# Side-chain swaps in a nanobody against an FeS cluster biogenesis protein

The target is an FeS cluster biogenesis domain-containing protein from Bacilli.

Target sequence: MVLKITAAAQEKIQKQMTTDQALLLDLNDGVGPFSKVGFCSLDTDFRLLIVPNDADLKSYTETFDSEMGPIHYKAYTADYFDGHEVLDLDEKRQVLTLVNNSGVVDNRVPIIVFDHEKITE

Starting nanobody, numbered sequentially along the chain: QLQLVESGGGLVQAGGSLRLSCTASGSVRSMGWFRQGPGKEREFVASIRMSDGRIYYADSVKGRFTISRDNAKNTLYLQMNSLKSEDTAVYYCAARESKPGSQKRMHWGKGTRVTVSS

Computed backbone of the complex, before any changes:
Amino acid sequence: MVLKITAAAQEKIQKQMTTDQALLLDLNDGVGPFSKVGFCSLDTDFRLLIVPNDADLKSYTETFDSEMGPIHYKAYTADYFDGHEVLDLDEKRQVLTLVNNSGVVDNRVPIIVFDHEKITE
Amino acid sequence: QLQLVESGGGLVQAGGSLRLSCTASGSVRSMGWFRQGPGKEREFVASIRMSDGRIYYADSVKGRFTISRDNAKNTLYLQMNSLKSEDTAVYYCAARESKPGSQKRMHWGKGTRVTVSS
Repeated sequence: MVLKITAAAQEKIQKQMTTDQALLLDLNDGVGPFSKVGFCSLDTDFRLLIVPNDADLKSYTETFDSEMGPIHYKAYTADYFDGHEVLDLDEKRQVLTLVNNSGVVDNRVPIIVFDHEKITE
Repeated sequence: QLQLVESGGGLVQAGGSLRLSCTASGSVRSMGWFRQGPGKEREFVASIRMSDGRIYYADSVKGRFTISRDNAKNTLYLQMNSLKSEDTAVYYCAARESKPGSQKRMHWGKGTRVTVSS
């Protein structure tokens, strides 16, 4: 599956990356090592995660092909995808948006950086 | 509000089988099973997308568990065969609402306990 990442979105993401990191498109639903929302929350959001390349990505078994390389995601979260996903930058709000042919998948996709200490907690 | 009611948990010996059920009170985009073992984080087990019937399994249950649905009863099933002690967990039914827009709501059942004894 392909994820289009616009040039503006790529630039925003790259400013927060080093050369030894992986990218995840994560639905913050409380499942997996980077998804720590409590089970009492009914609302979930997509996030773009920057994690160490050696992190355990067991839950994130699927990938998009993109301009920035593989983007890992949890297979069952493809419920929201139609195969024409675009990650764009809202220039006014300076936040990423996720859209596809059906419309807005998520209008606010924060970039979250995890280091080794955050992953082990 | 969407309600999910699980049943079918219990005590079973290793190598045995159980069938879990979950009934939803309304329309959903997808339904699935998750589990949380003692001292472990909640993990994905299996799910089905209602629009096209696409099924996903976690690698740890592939070939042993089968997810299925009965649309007339609005009910999701998990047939668990060849159970192992590591399958011991509280099993949660989960569903995503079918509402339009950008909201991504997850609903969780109260869970049903499965204990696999050696």

All structures and binding effects here are computed predictions, not experimental measurements.

1. The first candidate puts proline in place of Arg96 and arginine in place of Ser102, and is a far poorer predicted binder than the starting nanobody. Arg96 forms salt bridges with target Asp29 and Asp79 and lies against target Tyr76 and Tyr80, while Ser102 only grazes target Val104 and Val105. The candidate cannot be placed reliably on the target. Losing the arginine at 96 is the likelier cause, though the two swaps are not separated.

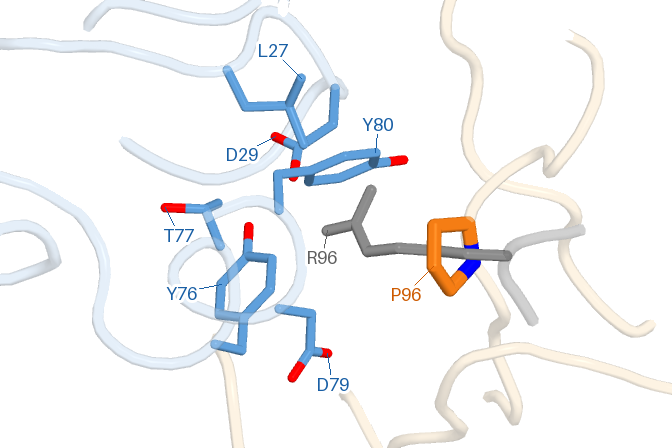
Proline in place of Arg96, with the old side chain gray, the new one orange and target residues, including Asp29, Tyr76, Asp79 and Tyr80, blue. Each close-up shows one of several predicted models, with close polar atoms joined by dashes; the discussion ignores those that don't recur across predictions.

2. Threonine in place of Arg96, again in the starting design, is expected to hurt badly. No dependable bound structure emerges, but a short, neutral threonine cannot form the salt bridges and probably covers little of the two target tyrosines.

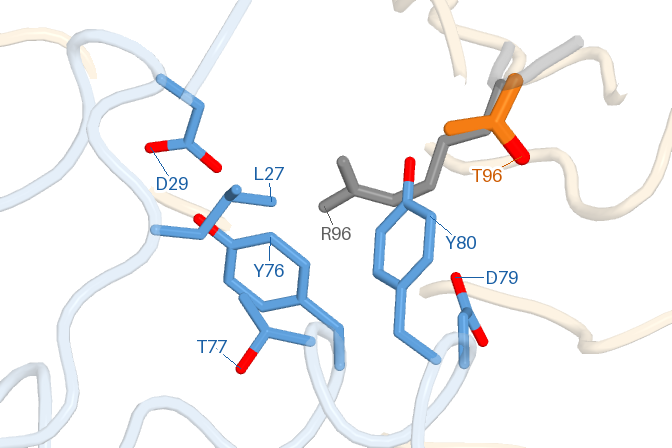
Threonine in place of Arg96, laid onto the earlier pose near target Asp29, Tyr76, Asp79 and Tyr80.

3. Leucine in place of Arg49, together with proline in place of His107, is computed to be unfavorable. Arg49 hydrogen-bonds to the backbone of target Ala78 and rests on neighboring Asp79, whereas His107 has no lasting contact. Leucine's side chain cannot donate that bond, and proline may constrain the binder's backbone. With the candidate's placement uncertain, either could be responsible.

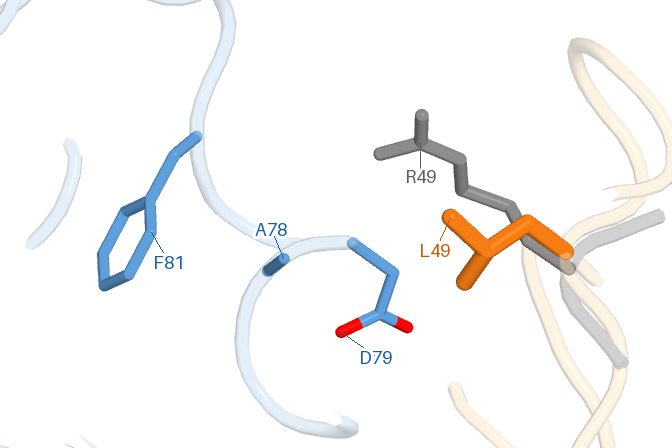
Leucine in place of Arg49, beside target Ala78, Asp79 and Phe81.

4. With glutamine in place of Arg49 and lysine in place of Arg105, the nanobody is a poorer predicted binder. In the running best, Arg105 leans on target Leu42 and pairs with the charge of target Asp43. Lysine keeps the positive charge in a different shape, while glutamine removes one near target Asp79. The modelled complex is too uncertain to show which matters.

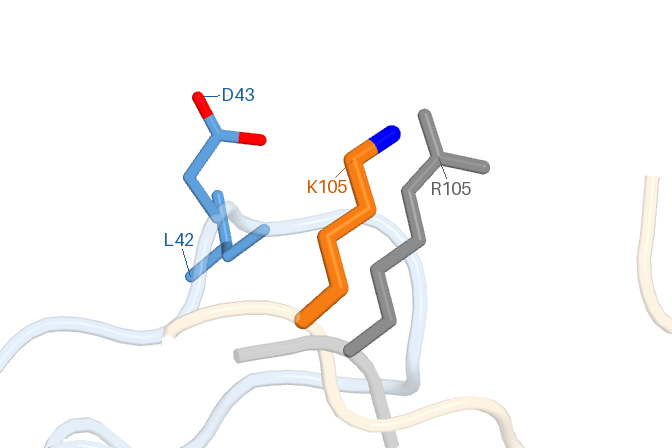
Lysine in place of Arg105, beside target Leu42 and Asp43.

5. Histidine in place of Lys104 and lysine in place of Arg105 are computed to be strongly unfavorable. Lys104 nestles among target Leu27, Thr44, Asp45, Phe46 and Tyr80, hydrogen-bonds to the backbone of target Val105 and forms a salt bridge with target Asp106. The new contacts cannot be read reliably, but a shorter, mostly neutral histidine seems ill suited to that job. The swap at 105 may also contribute.

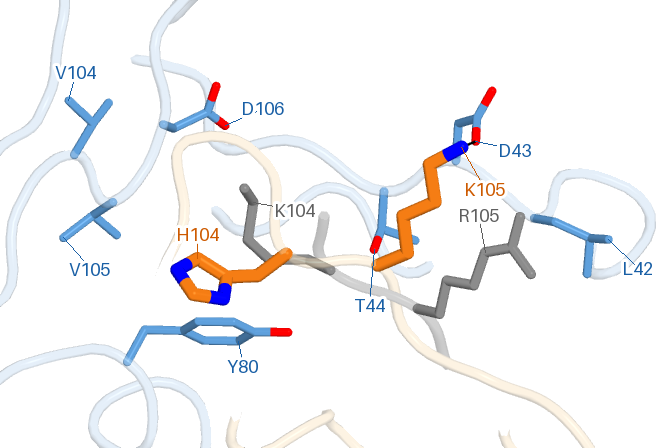
Histidine in place of Lys104 and lysine in place of Arg105, near target Leu42, Asp43, Thr44 and Asp106.

6. Leucine in place of Arg96 is expected to hurt, so the starting design remains the running best. Leucine cannot pair with target Asp29 or Asp79, and no clear binding arrangement results. The setback is smaller than with threonine, perhaps because a larger nonpolar side chain better suits target Tyr76 and Tyr80.

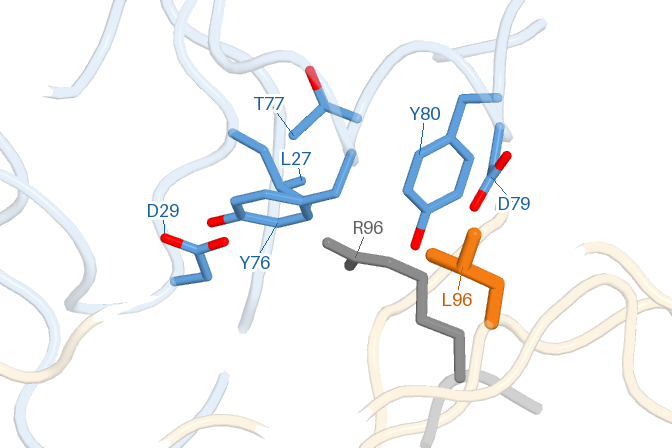
Leucine in place of Arg96, near target Leu27, Asp29, Tyr76, Asp79 and Tyr80.

7. Phenylalanine in place of Arg96, with serine in place of Pro100, gives a better predicted binder, and both swaps enter the running best. Phe96 gives up the salt bridges but stays against target Tyr76 and Tyr80. Elsewhere, binder Ser102 now meets target Asp106, and binder Trp108 meets target Val31. A broad, flat group, which arginine and phenylalanine share, may matter more at 96 than charge. Position 100 has no stable contact before or after, but serine could still help by changing the loop's flexibility.

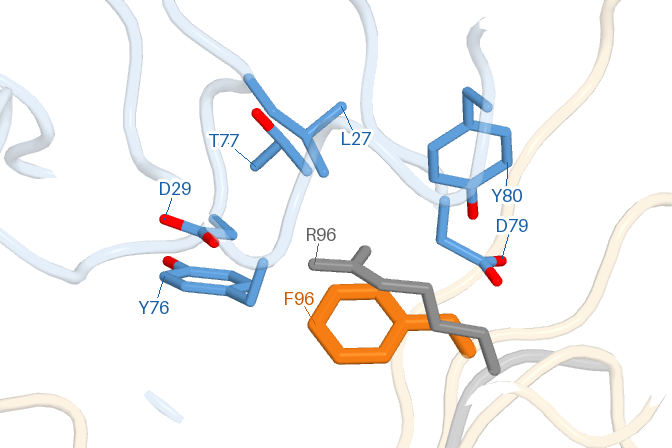
Phenylalanine in place of Arg96, near target Leu27, Asp29, Tyr76, Asp79 and Tyr80.

8. Isoleucine in place of Ser30 and histidine in place of Arg49 are expected to hurt severely. In the running best, Ser30 brushes target Asp79 and Arg49 forms a salt bridge with it. The candidate has no trustworthy bound structure, but weakening that charge pair while putting nonpolar bulk beside the carboxylate is a plausible cause.

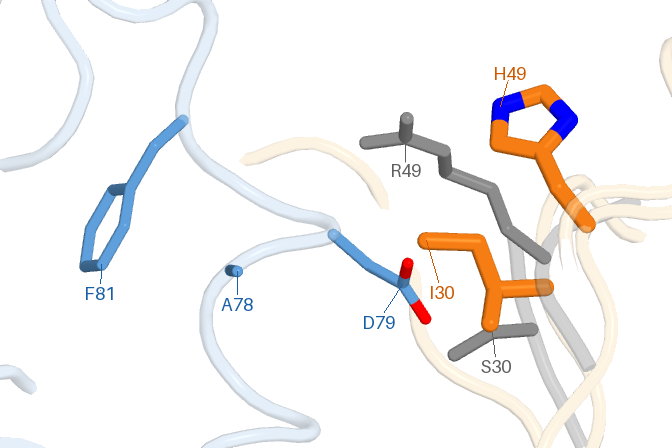
Isoleucine in place of Ser30 and histidine in place of Arg49, beside target Ala78, Asp79 and Phe81.

9. Phenylalanine in place of Arg29 is computed to be roughly neutral and is not kept. Both side chains lie against target Asp79 and Tyr80, but phenylalanine loses arginine's salt bridge to that aspartate and the hydrogen bond to its backbone. Binder Ser102 and Met106 also lose contacts. The polar bonds from position 29 therefore appear dispensable, or the ring makes up for them.

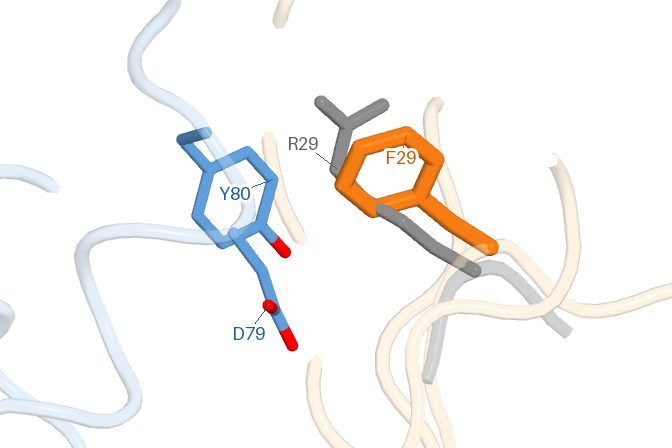
Phenylalanine in place of Arg29, beside target Asp79 and Tyr80.

10. Pairing phenylalanine in place of Arg29 with asparagine in place of Ser30 makes a much poorer predicted binder. Asn30 presses on target Asp79, which serine only skims, while Phe29 no longer holds any contact and binder Tyr56 leaves target Tyr76. Since Phe29 alone is neutral, the comparison points to asparagine, at least in this pairing. Its extra bulk may push its neighbors off the target helix.

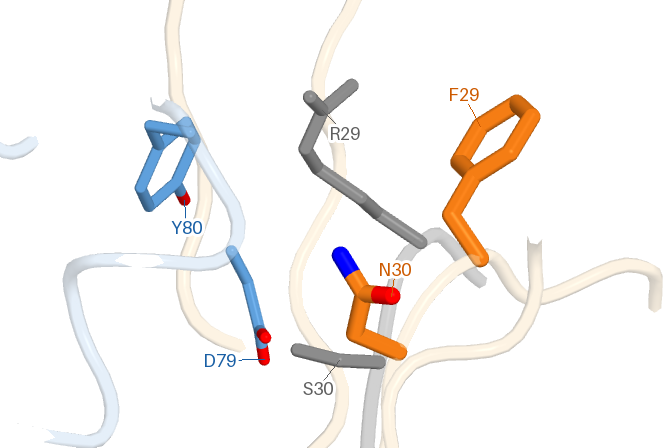
Phenylalanine in place of Arg29 and asparagine in place of Ser30, beside target Asp79 and Tyr80.

11. Histidine in place of Tyr56 is expected to help, and this candidate becomes the running best. His56 keeps tyrosine's contacts with target Ala75 and Tyr76 and adds a hydrogen bond to target Asp79. The smaller ring seems to position a donor near the carboxylate without sacrificing packing. The backbone of binder Glu97 also gains a hydrogen bond to target Tyr80, although binder Met106 loses its backbone bond with target Leu42.

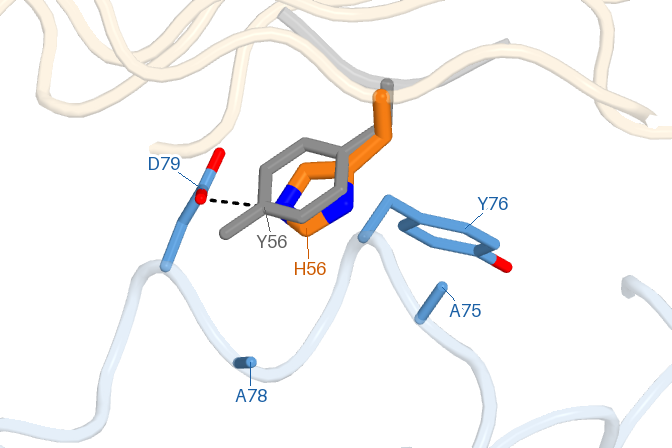
Histidine in place of Tyr56, beside target Ala75, Tyr76, Ala78 and Asp79.

12. Tyrosine in place of Arg105 and isoleucine in place of Met106 are computed to be favorable, and both are carried forward. Arg105 has only glancing contacts by this stage, whereas Tyr105 lies along target Ser41, Leu42 and Asp43 and hydrogen-bonds to that serine's backbone. Ile106 keeps methionine's contact with target Asp29, adds target Thr44 and restores the backbone bond with target Leu42. Binder Phe96, Ser102 and Gln103 gain contacts with target Leu27, Val104 and Asp43, respectively. Together the swaps appear to seat this binder loop more closely, though neither can be credited alone.

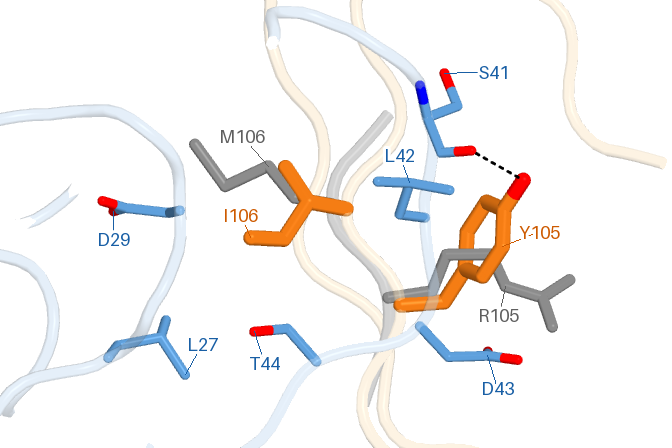
Tyrosine in place of Arg105 and isoleucine in place of Met106, near target Asp29 and Ser41 through Thr44.

13. The candidate with asparagine in place of Lys104 is a poorer predicted binder than the new running best. Lysine reaches to a salt bridge with target Asp106, but Asn104 merely brushes target Leu42, Asp43 and Thr44. The loop shifts, with binder Gln103 taking over the backbone pairing with target Thr44 and binder Tyr105 meeting target Leu27. These adjustments apparently cannot replace lysine's length and charge.

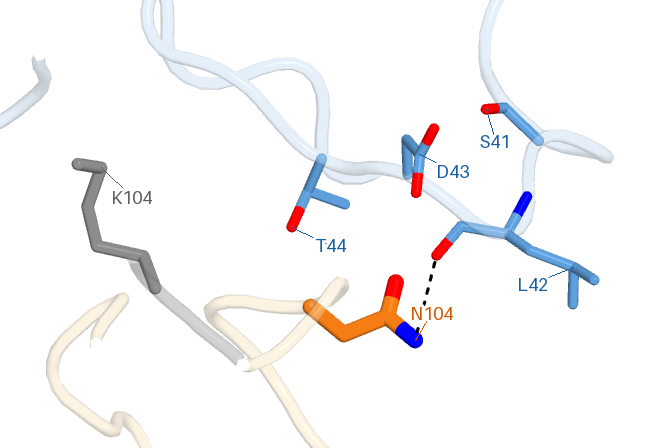
Asparagine in place of Lys104, with the old binder laid onto the new pose near target Ser41 through Thr44.

14. Aspartate in place of Tyr105 is computed to be unfavorable. Tyrosine's contacts along target Ser41 to Asp43 vanish, and Asp105 finds no steady partner. Binder Phe96 also parts from target Leu27. Aspartate is probably too small to cover this stretch, and its charge may be repelled by target Asp43.

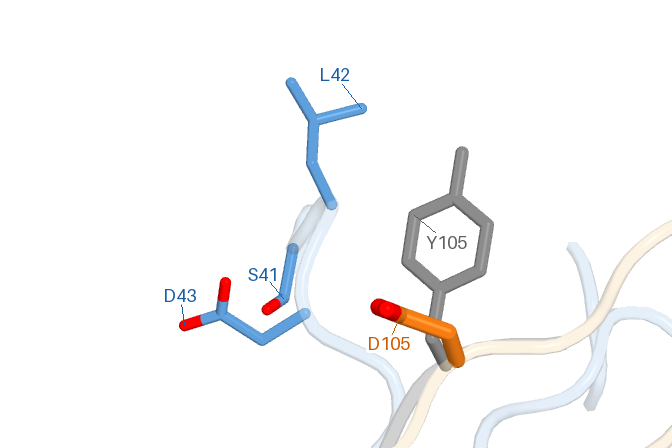
Aspartate in place of Tyr105, beside target Ser41, Leu42 and Asp43.

15. Glutamate in place of Ile106 is expected to hurt greatly. Isoleucine sits against target Asp29 and Thr44, so glutamate would bring one negative charge up to another, with little room for water. That explanation rests on the old contacts, because the candidate's position on the target is unresolved.

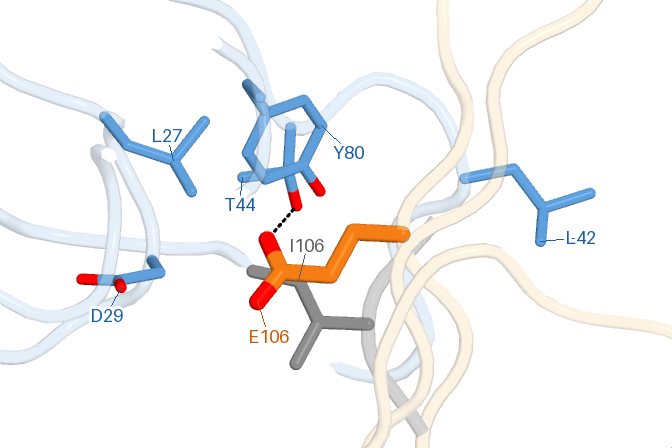
Glutamate in place of Ile106, near target Leu27, Asp29, Leu42 and Thr44.

16. Tyrosine in place of Arg29 and glycine in place of Ser30 yield a far poorer predicted binder. Tyr29 keeps arginine's contact with target Tyr80, but Gly30 scarcely reaches target Asp79, on which serine now rests. Binder Phe96, Gln103 and Tyr105 lose contacts too. Glycine may loosen its loop, but the modest local changes do not fully explain so large a drop, and neither swap is isolated.

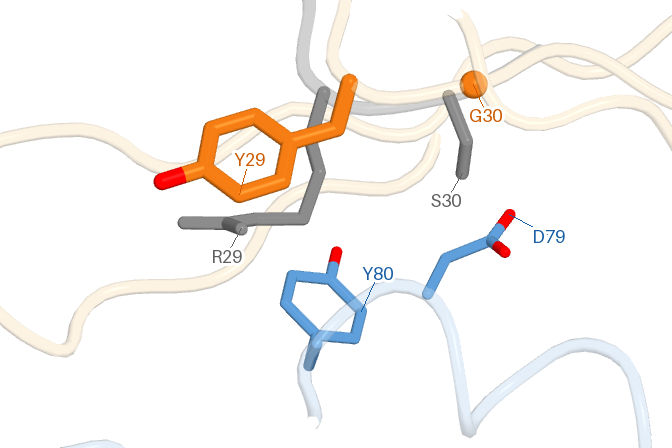
Tyrosine in place of Arg29 and glycine in place of Ser30, beside target Asp79 and Tyr80.

17. Tyrosine in place of His56, combined with histidine in place of Lys104, is computed to be unfavorable. Tyr56 still lies against target Ala75 and Tyr76 but lacks the hydrogen bond to target Asp79. His104 preserves the bonds to the backbones of target Thr44 and Val105, yet loses the salt bridge with target Asp106 and the packing against target Leu27, Asp45 and Phe46. Both swaps plausibly contribute, in line with candidates 11 and 13.

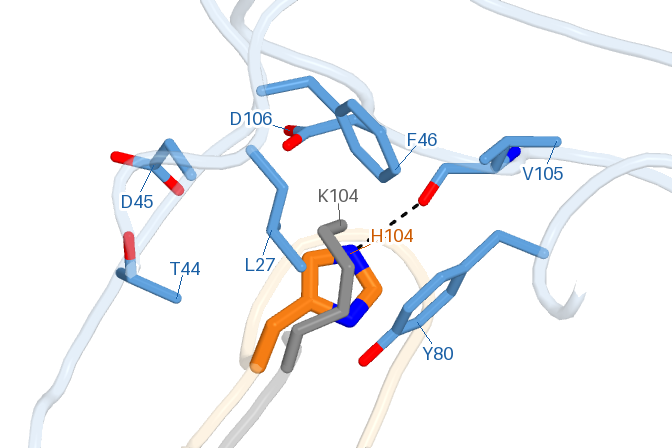
Histidine in place of Lys104, near target Leu27, Thr44, Phe46, Tyr80 and Asp106.

The best design overall is candidate 12, a far better predicted binder than the starting nanobody, with a confidently modelled interface. It carries the new residues His56, Phe96, Ser100, Tyr105 and Ile106.

Final sequence: QLQLVESGGGLVQAGGSLRLSCTASGSVRSMGWFRQGPGKEREFVASIRMSDGRIHYADSVKGRFTISRDNAKNTLYLQMNSLKSEDTAVYYCAAFESKSGSQKYIHWGKGTRVTVSS

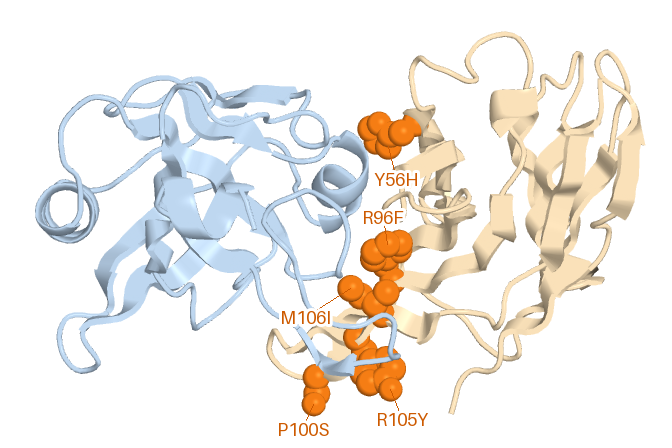
The whole final complex, with the target pale blue, the binder pale orange and side chains that differ from the start as orange spheres.

The predictions favor a binder that engages both the target helix around Tyr76, Asp79 and Tyr80 and the target stretch from Ser41 to Phe46. Against the helix, they favor an aromatic ring at binder position 96 and a histidine at 56 that both packs and hydrogen-bonds. Along the other stretch, they favor a long, positive lysine at 104 that reaches target Asp106, followed by tyrosine at 105 and nonpolar isoleucine at 106. Binder Ser30 and Arg49 seem worth keeping, although they are changed only alongside other positions, while position 29 tolerates phenylalanine as a lone swap.

The predictions disfavor threonine or leucine at 96, shorter neutral side chains at 104, and acidic residues at 105 or 106, where the target already presents aspartates.